# Designing a nanobody against the easA carrier domain

The target was the carrier domain of the nonribosomal peptide synthetase easA from Emericella nidulans.

Target sequence: TNNEVVEKDIREICAEVLRRPVGKIKLDKSFIAQGGDSLLAIKLMARCGEAGYTITINDMLQATSIRELCQSVKLAE

Starting nanobody, numbered sequentially along the chain: QVQLQESGGGLVQAGGSLRLSCAVSGSSISNFLMGWYRQAPGKQREFVASISSEGVTLYRDSVKGRFTISRDNAKNTVYLQMNSLKPEDTAVYYCNAIELGPLGYTIRGTYWGQGTQVTVSS

Predicted structure:
């Protein structure tokens, strides 16, 4: 439920940052494996923060999948 | 105030090696995300490699296994060891530094060097 909302939102932000259709973003692959790099990861971190999701750059670089990344997300309150 | 200076570029034959250095002044790099980018004539700047303050590395697929990024915080310097060079690696190489806040999710500054030319002849 909450994880499903987070995964949906993060997937959409990934699509925007990578400039790809959201349907092409795989949750079982990392952001890096799908065309990301360090500057795009910084942009993703910033965009997620604007949406209320806190992710560190190290979490972004270490995650083996977007699903795993979503498990490290902190909700801004 | 924060300045990045690349060095170590030059002309090398295919299959050769070069080591690039990026010396940083004006701040310690201990909490910086450091990286290398490159731009060939007529092409967009592209990511090459990065290394986080905690030592997590990332490489562009086409250079993985041939290039190694490292950092020496005591010398305030980041390196790119480039082995098995190909003509396709010819580009101006730029050092990039991203200053992160203490918790690792805010950006306090972004800095670029002036670039160093790497030319790989066939």
């Amino acid at each position: 439920t909450n994880n499903e909302v987070v995964e949906k939102d993060i997937r959409e932000i990934c699509a925007e940052v990578l400039r790809r259709p959201v349907g092409k973003i795989k949750l079982d692959k990392s952001f890096i494996a799908q065309g990301g790099d360090s500057l795009l990861a910084i942009k993703l971190m910033a965009r997620c923060g604007e949406a209320g999701y806190t992710i560190t750059i190290n979490d972004m670089l270490q995650a083996t999948s977007i699903r795993e990344l979503c498990q490290s997300v902190k909700l801004a309150e | 105030q924060v300045q990045l200076q690349e060095s170590g570029g030059g002309l090398v034959q295919a299959g050769g090696s070069l080591r690039l250095s990026c010396a940083v002044s004006g701040s310690s790099i201990s909490n910086f995300l450091m990286g290398w980018y490159r731009q060939a004539p007529g092409k967009q700047r592209e990511f090459v490699a990065s290394i986080s303050s905690e030592g997590v590395t990332l490489y562009r697929d086409s250079v993985k296994g041939r290039f190694t990024i490292s950092r020496d915080n005591a010398k305030n310097t980041v390196y790119l060891q480039m082995n098995s060079l190909k003509p396709e690696d010819t580009a101006v190489y730029y050092c990039n530094a991203i200053e992160l806040g203490p918790l690792g999710y805010t950006i306090r500054g972004t800095y670029w060097g002036q670039g160093t030319q790497v030319t790989v002849s066939s």

All structures and binding outcomes described here were computed, and none was measured experimentally.

## The CDR loops

As a result of S28T in CDR1 and L103P in CDR3, predicted affinity fell below that of the starting design, which remained the current lead. Binder S28 had made no stable contact, and L103 had only grazed target T56. The variant could not be placed reliably. Proline may have constrained the loop, but these sparse contacts did not explain the loss.

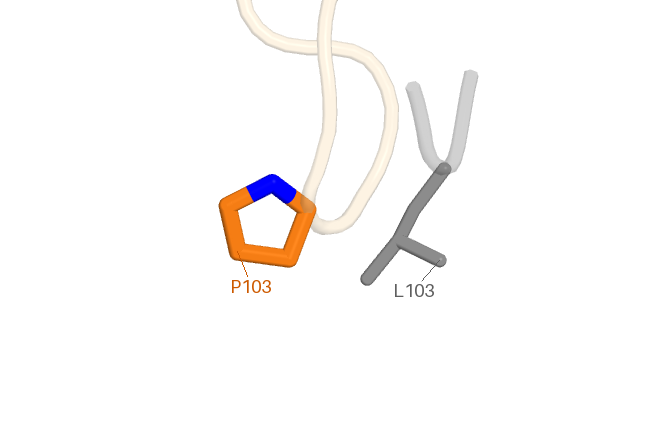
L103P laid onto the earlier pose, with the old side chain gray and the new one orange; target residues, blue in other close-ups, are too distant to appear. Dashes in these pictures mark polar contacts in a single prediction; the description keeps to bonds found in a majority of the models.

In the V56L and I98L variant, the modelled interaction was greatly weakened. Binder V56 in CDR2 had rested against target Q62, and I98 in CDR3 against target I42. No dependable pose remained. Both mutations kept a hydrophobic side chain, so shape probably mattered at one or both sites.

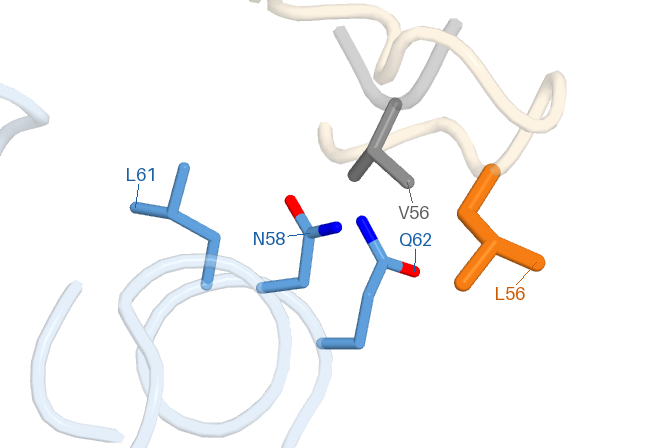
V56L with target N58, L61 and Q62.

## Around target S38 and L61

Together, L58A in CDR2 and N96D in CDR3 pushed predicted binding upward, and this variant became the current lead. Binder L58 had packed against target I32 and D37, whereas the smaller alanine met target L61. Binder position 96 traded a slight contact with target L39 for one with S38.

In the framework, Y37 gained packing against target D37 and a hydrogen bond to the backbone of target S38, while F47 reached target I32. Binder G104 lost its backbone hydrogen bond to target I57, and Y105 left target T54 and T56. Removing bulk may have let the framework settle closer, although neither mutation was tested alone.

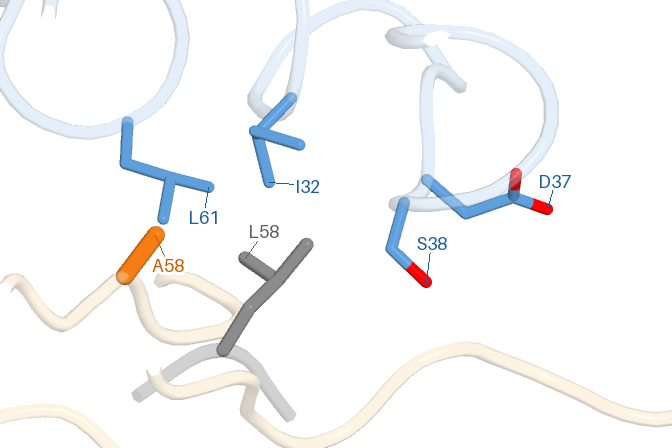
L58A with target I32, D37, S38 and L61.

The variant with I98T and G104S, both in CDR3, was predicted to bind about as strongly as the current lead, which was kept. Binder I98 had packed against target S38 and L39; threonine contacted I42 instead. S104 lost glycine's slight contact with target M45, and binder Y37 switched a hydrogen bond from target S38 to D37. Threonine branches at the same carbon as isoleucine, which may explain why it was tolerated.

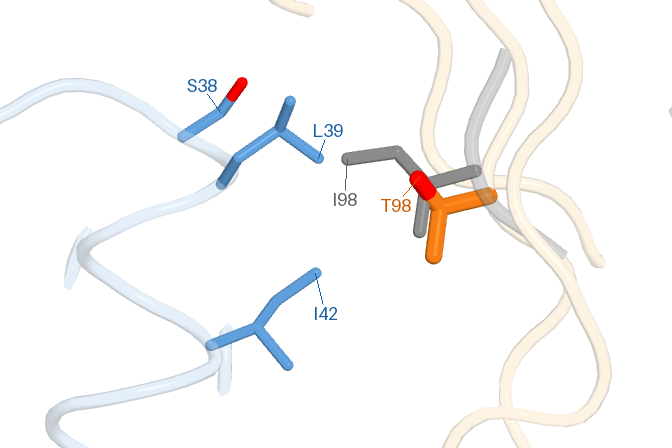
I98T with target S38, L39 and I42.

## CDR2 and target N58

Modelling V56M with Y105R suggested poorer binding, and neither was kept. Binder M56 contacted target N58, L61 and Q62, just as valine did in the current lead. In CDR3, Y105 had lain against target M45, whereas arginine hydrogen-bonded to target T54. That bond may have been a poor trade for aromatic packing, though the methionine could also have been responsible.

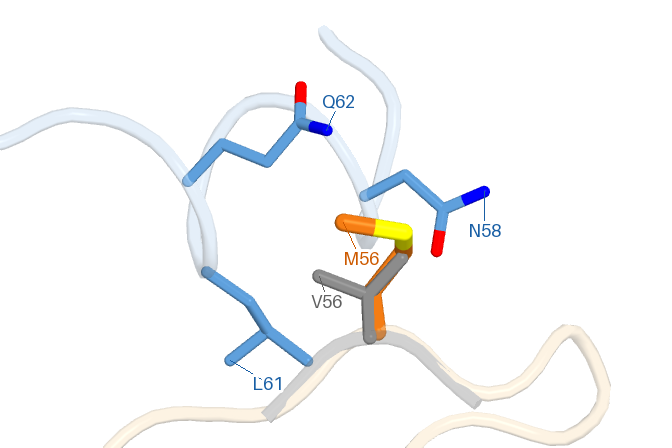
V56M with target N58, L61 and Q62.

The binder with E54Y and A58L fell far short of the current lead in predicted binding and had no reliable pose. These CDR2 mutations removed the glutamate that hydrogen-bonded to target N58 and restored bulk beside target L61. Leucine had been accommodated in the starting design, so its return was unlikely to be the whole explanation.

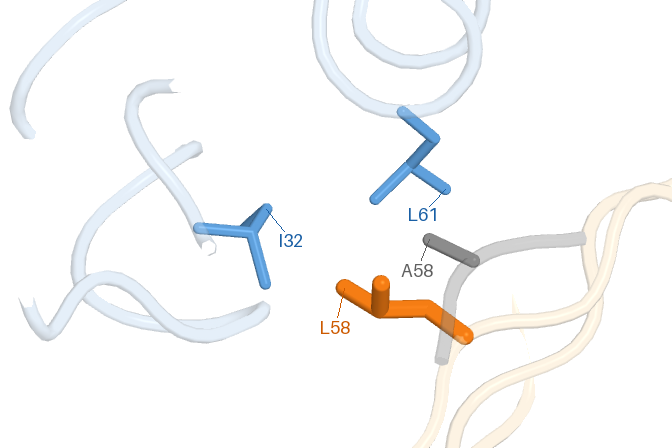
A58L with target I32 and L61.

With S52H and V56I, much of the predicted affinity was lost, along with any dependable pose. Binder S52 had hydrogen-bonded to target N58, and V56 had packed against target N58, L61 and Q62. Enlarging both plausibly crowded this part of CDR2.

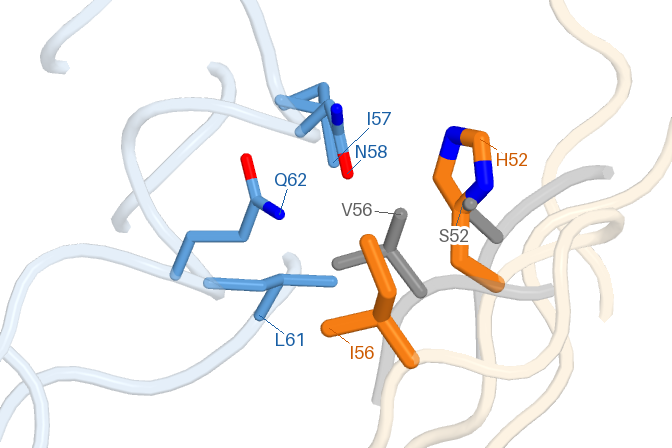
V56I and S52H with target I57, N58, L61 and Q62.

In the S52H and G104D variant, the computed interaction was also severely weakened, and the binder's placement was uncertain. G104 had only brushed target M45, while S52 had supplied a hydrogen bond to target N58. The repeated result cast suspicion on histidine, though a new charge in CDR3 could have contributed.

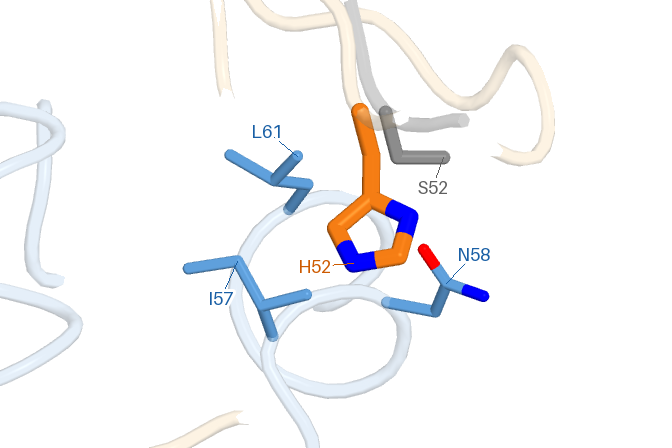
S52H with target I57, N58 and L61.

Combining E54Y with I98Q pushed predicted binding sharply downward and left no convincing pose. The variant again gave up the glutamate that bonded to target N58. It also put a flexible polar side chain where isoleucine had met target S38 and L39, probably a poor match for the leucine.

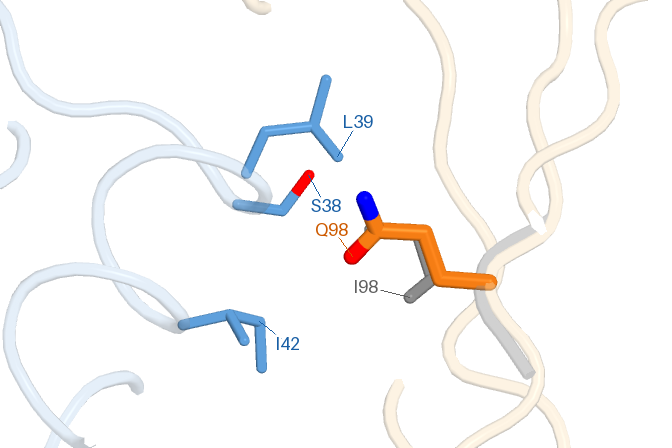
I98Q laid onto the earlier pose, with target S38, L39 and I42.

## Around target L39 and I42

The L33K and T57S variant was expected to bind far less strongly and could not be positioned reliably. Binder L33 in CDR1 had packed against target I42 and I57, while T57 in CDR2 had only skimmed target L61. Placing a charge against two isoleucines was the likelier cause.

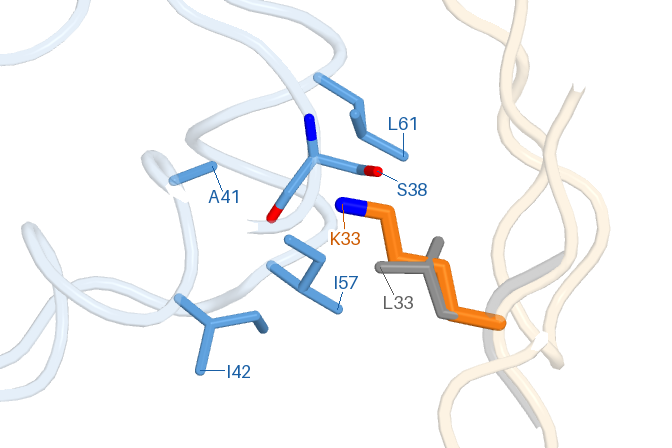
L33K laid onto the earlier pose, with target S38, A41, I42, I57 and L61.

Calculations on I98S with G104I suggested much poorer binding, and the pose shifted. Binder S98 kept only a faint contact with target L39, where isoleucine had packed against S38 and L39. I104 found no lasting partner. Serine, lacking the methyl group of the tolerated threonine, may have been too small to fill position 98.

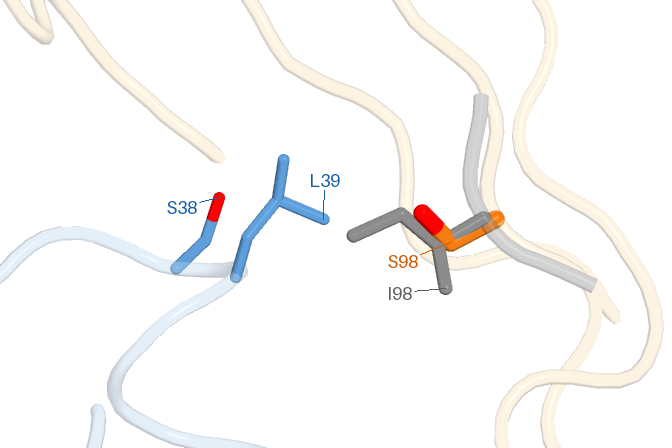
I98S with target S38 and L39.

The binder with L100M and T110L, both in CDR3, was predicted to outbind the current lead and replaced it. M100 packed against target I42 as leucine had, although binder L33 lost its contact there. T110 had scarcely reached target L39, whereas L110 packed against it. This new leucine pairing was a plausible source of the gain, but it was not isolated.

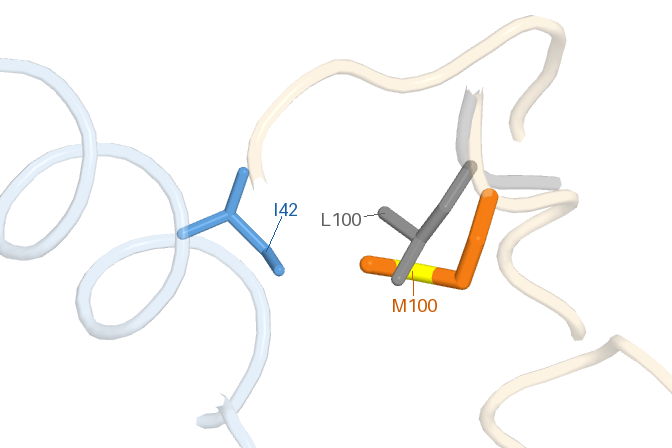
L100M with target I42.

As a result of V56Y and M100W, predicted affinity declined, and the current lead stood. Binder Y56 retained contacts with target N58, L61 and Q62, and W100 reached target I57 as well as I42. Framework Y37 and W112 also gained packing against target L39, with Y37 hydrogen-bonding to its backbone. These added contacts did not account for the decline.

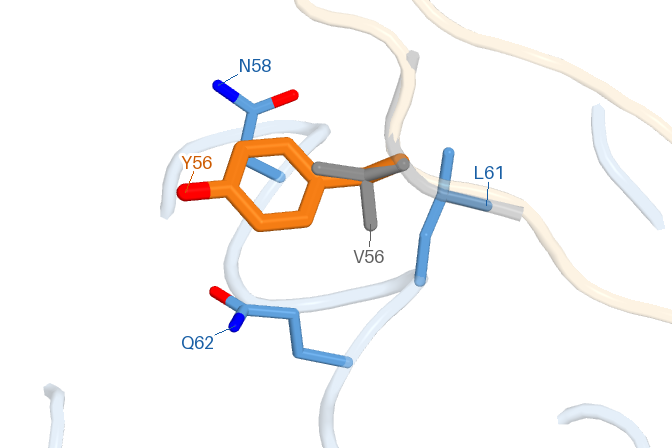
V56Y with target N58, L61 and Q62.

## The surface around target I57, N58 and L61

In the E54L and V56E variant, the predicted interaction was weakened. Binder L54 touched target N58 but could not hydrogen-bond as glutamate had. E56 kept target L61 and Q62 but lost N58. Binder A58 lost target L61, and Y105 lost target A46. New contacts from binder Y37 to target D37 and L39 apparently did not compensate.

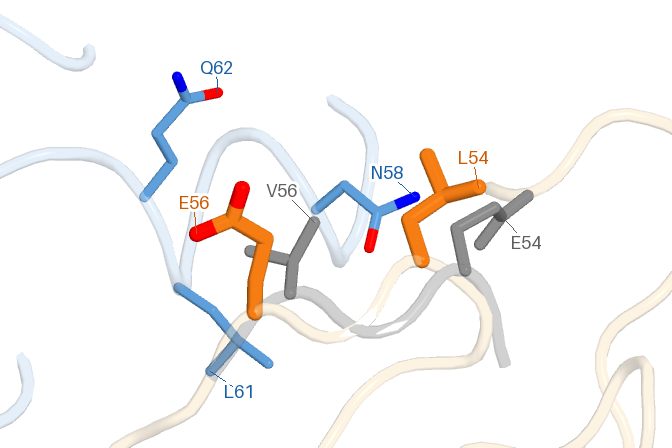
V56E and E54L with target N58, L61 and Q62.

The pairing of L33Q and S52I drove predicted binding steeply downward, with no trustworthy pose. Binder L33 had packed against target I57, and S52 had hydrogen-bonded to target N58. The mutations made a hydrophobic contact polar and a polar contact hydrophobic, so both were probably mismatched.

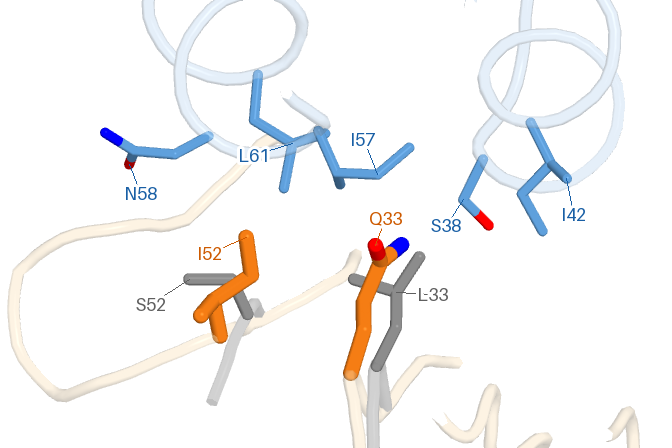
S52I and L33Q with target S38, I42, I57, N58 and L61.

The S50M and M100L variant was predicted to bind more strongly and became the current lead. Binder S50 in CDR2 had only grazed target S38 and L61, whereas methionine packed against both and reached target I32. The restored L100 kept the contact with target I42, and framework D61 gained one with target A33. Methionine probably filled a gap, although the reversion's contribution could not be separated.

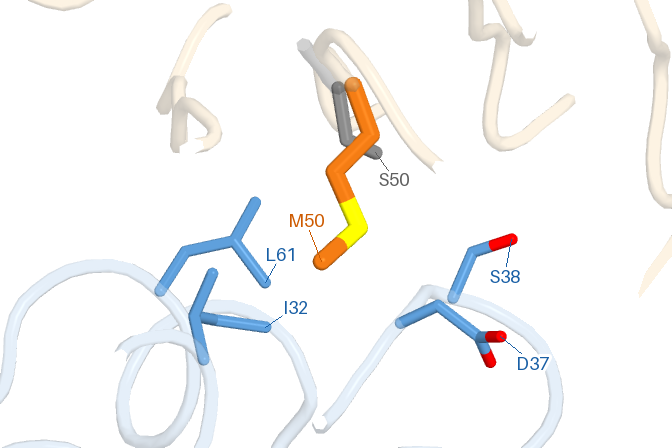
S50M with target I32, D37, S38 and L61.

Modelling S52R with G104Y suggested far poorer binding. Binder R52 kept the hydrogen bond to target N58 and added packing against target I57 and L61. Y104 went well beyond glycine's light contact, covering target M45, T54, I55 and T56 and hydrogen-bonding to the I55 backbone. However, binder V56 lost target N58 and Q62, and A58 lost target L61. The added bulk may have pried CDR2 away.

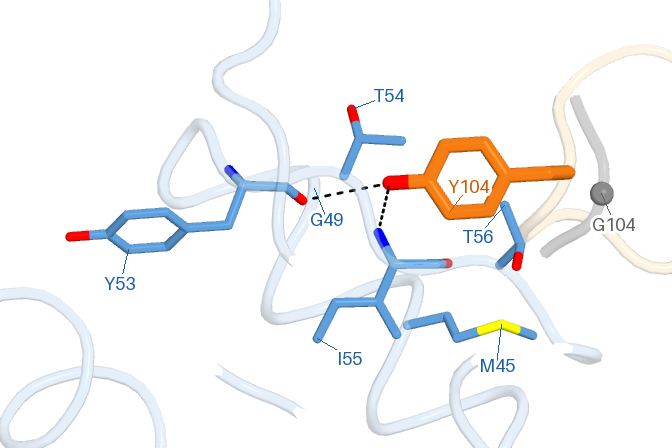
G104Y with target M45, G49, Y53, T54, I55 and T56.

The binder with M50Q and I107R greatly underperformed the current lead in the predictions. Q50 still packed against target S38 and L61 and hydrogen-bonded to the S38 backbone, but lost target I32. In CDR3, I107 had packed against target I42, while arginine only brushed L39 and I42. Both mutations gave up hydrophobic packing, which the new bond seemingly could not replace.

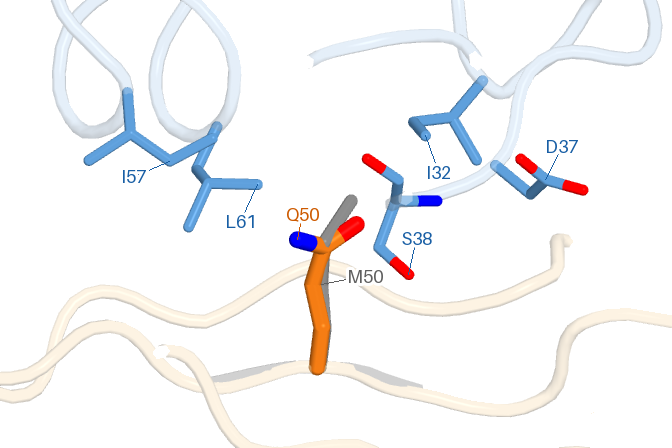
M50Q with target I32, D37, S38, I57 and L61.

## What the target wants from a binder

The best design carried S50M, L58A, N96D and T110L. Its interface was modelled with confidence, and its predicted binding far exceeded that of the starting nanobody.

Final sequence: QVQLQESGGGLVQAGGSLRLSCAVSGSSISNFLMGWYRQAPGKQREFVAMISSEGVTAYRDSVKGRFTISRDNAKNTVYLQMNSLKPEDTAVYYCDAIELGPLGYTIRGLYWGQGTQVTVSS

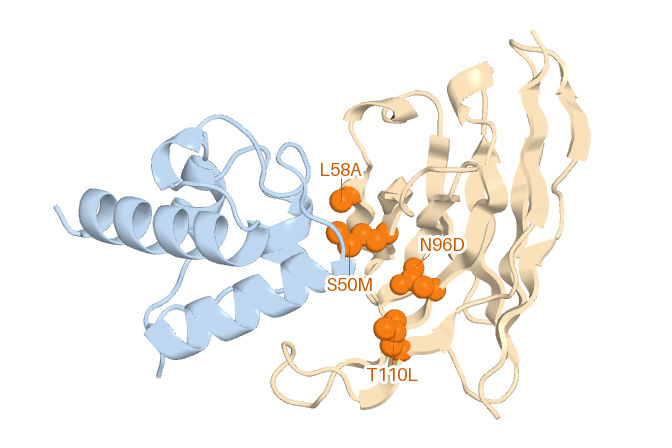
The final complex, with the target pale blue, the binder pale orange and the side chains that differ from the start as orange spheres.

The predictions favored hydrophobic cover for the target's helices. Binder I98, L100, I107 and L110 covered target L39 and I42, while L33 met target I57 and Y105 lay against target M45 and A46. Around target L61, they favored a long, flexible M50 with compact V56 and A58. Framework F47 packed against target I32 and D37.

The favored polar contacts were specific: binder S52 and E54 hydrogen-bonded to target N58, and framework Y37 to target S38.

Because mutations came in pairs, conclusions about single positions remained inferences. The predictions disfavored enlarging binder S52, replacing E54 or V56, and putting polar or charged side chains at 33 or 107. Threonine at 98 and serine at 104 were tolerated together, but every other replacement at those positions came with a large predicted loss. Extra contacts from bulky residues were not enough; the predictions favored filling gaps while preserving the fit of CDR2.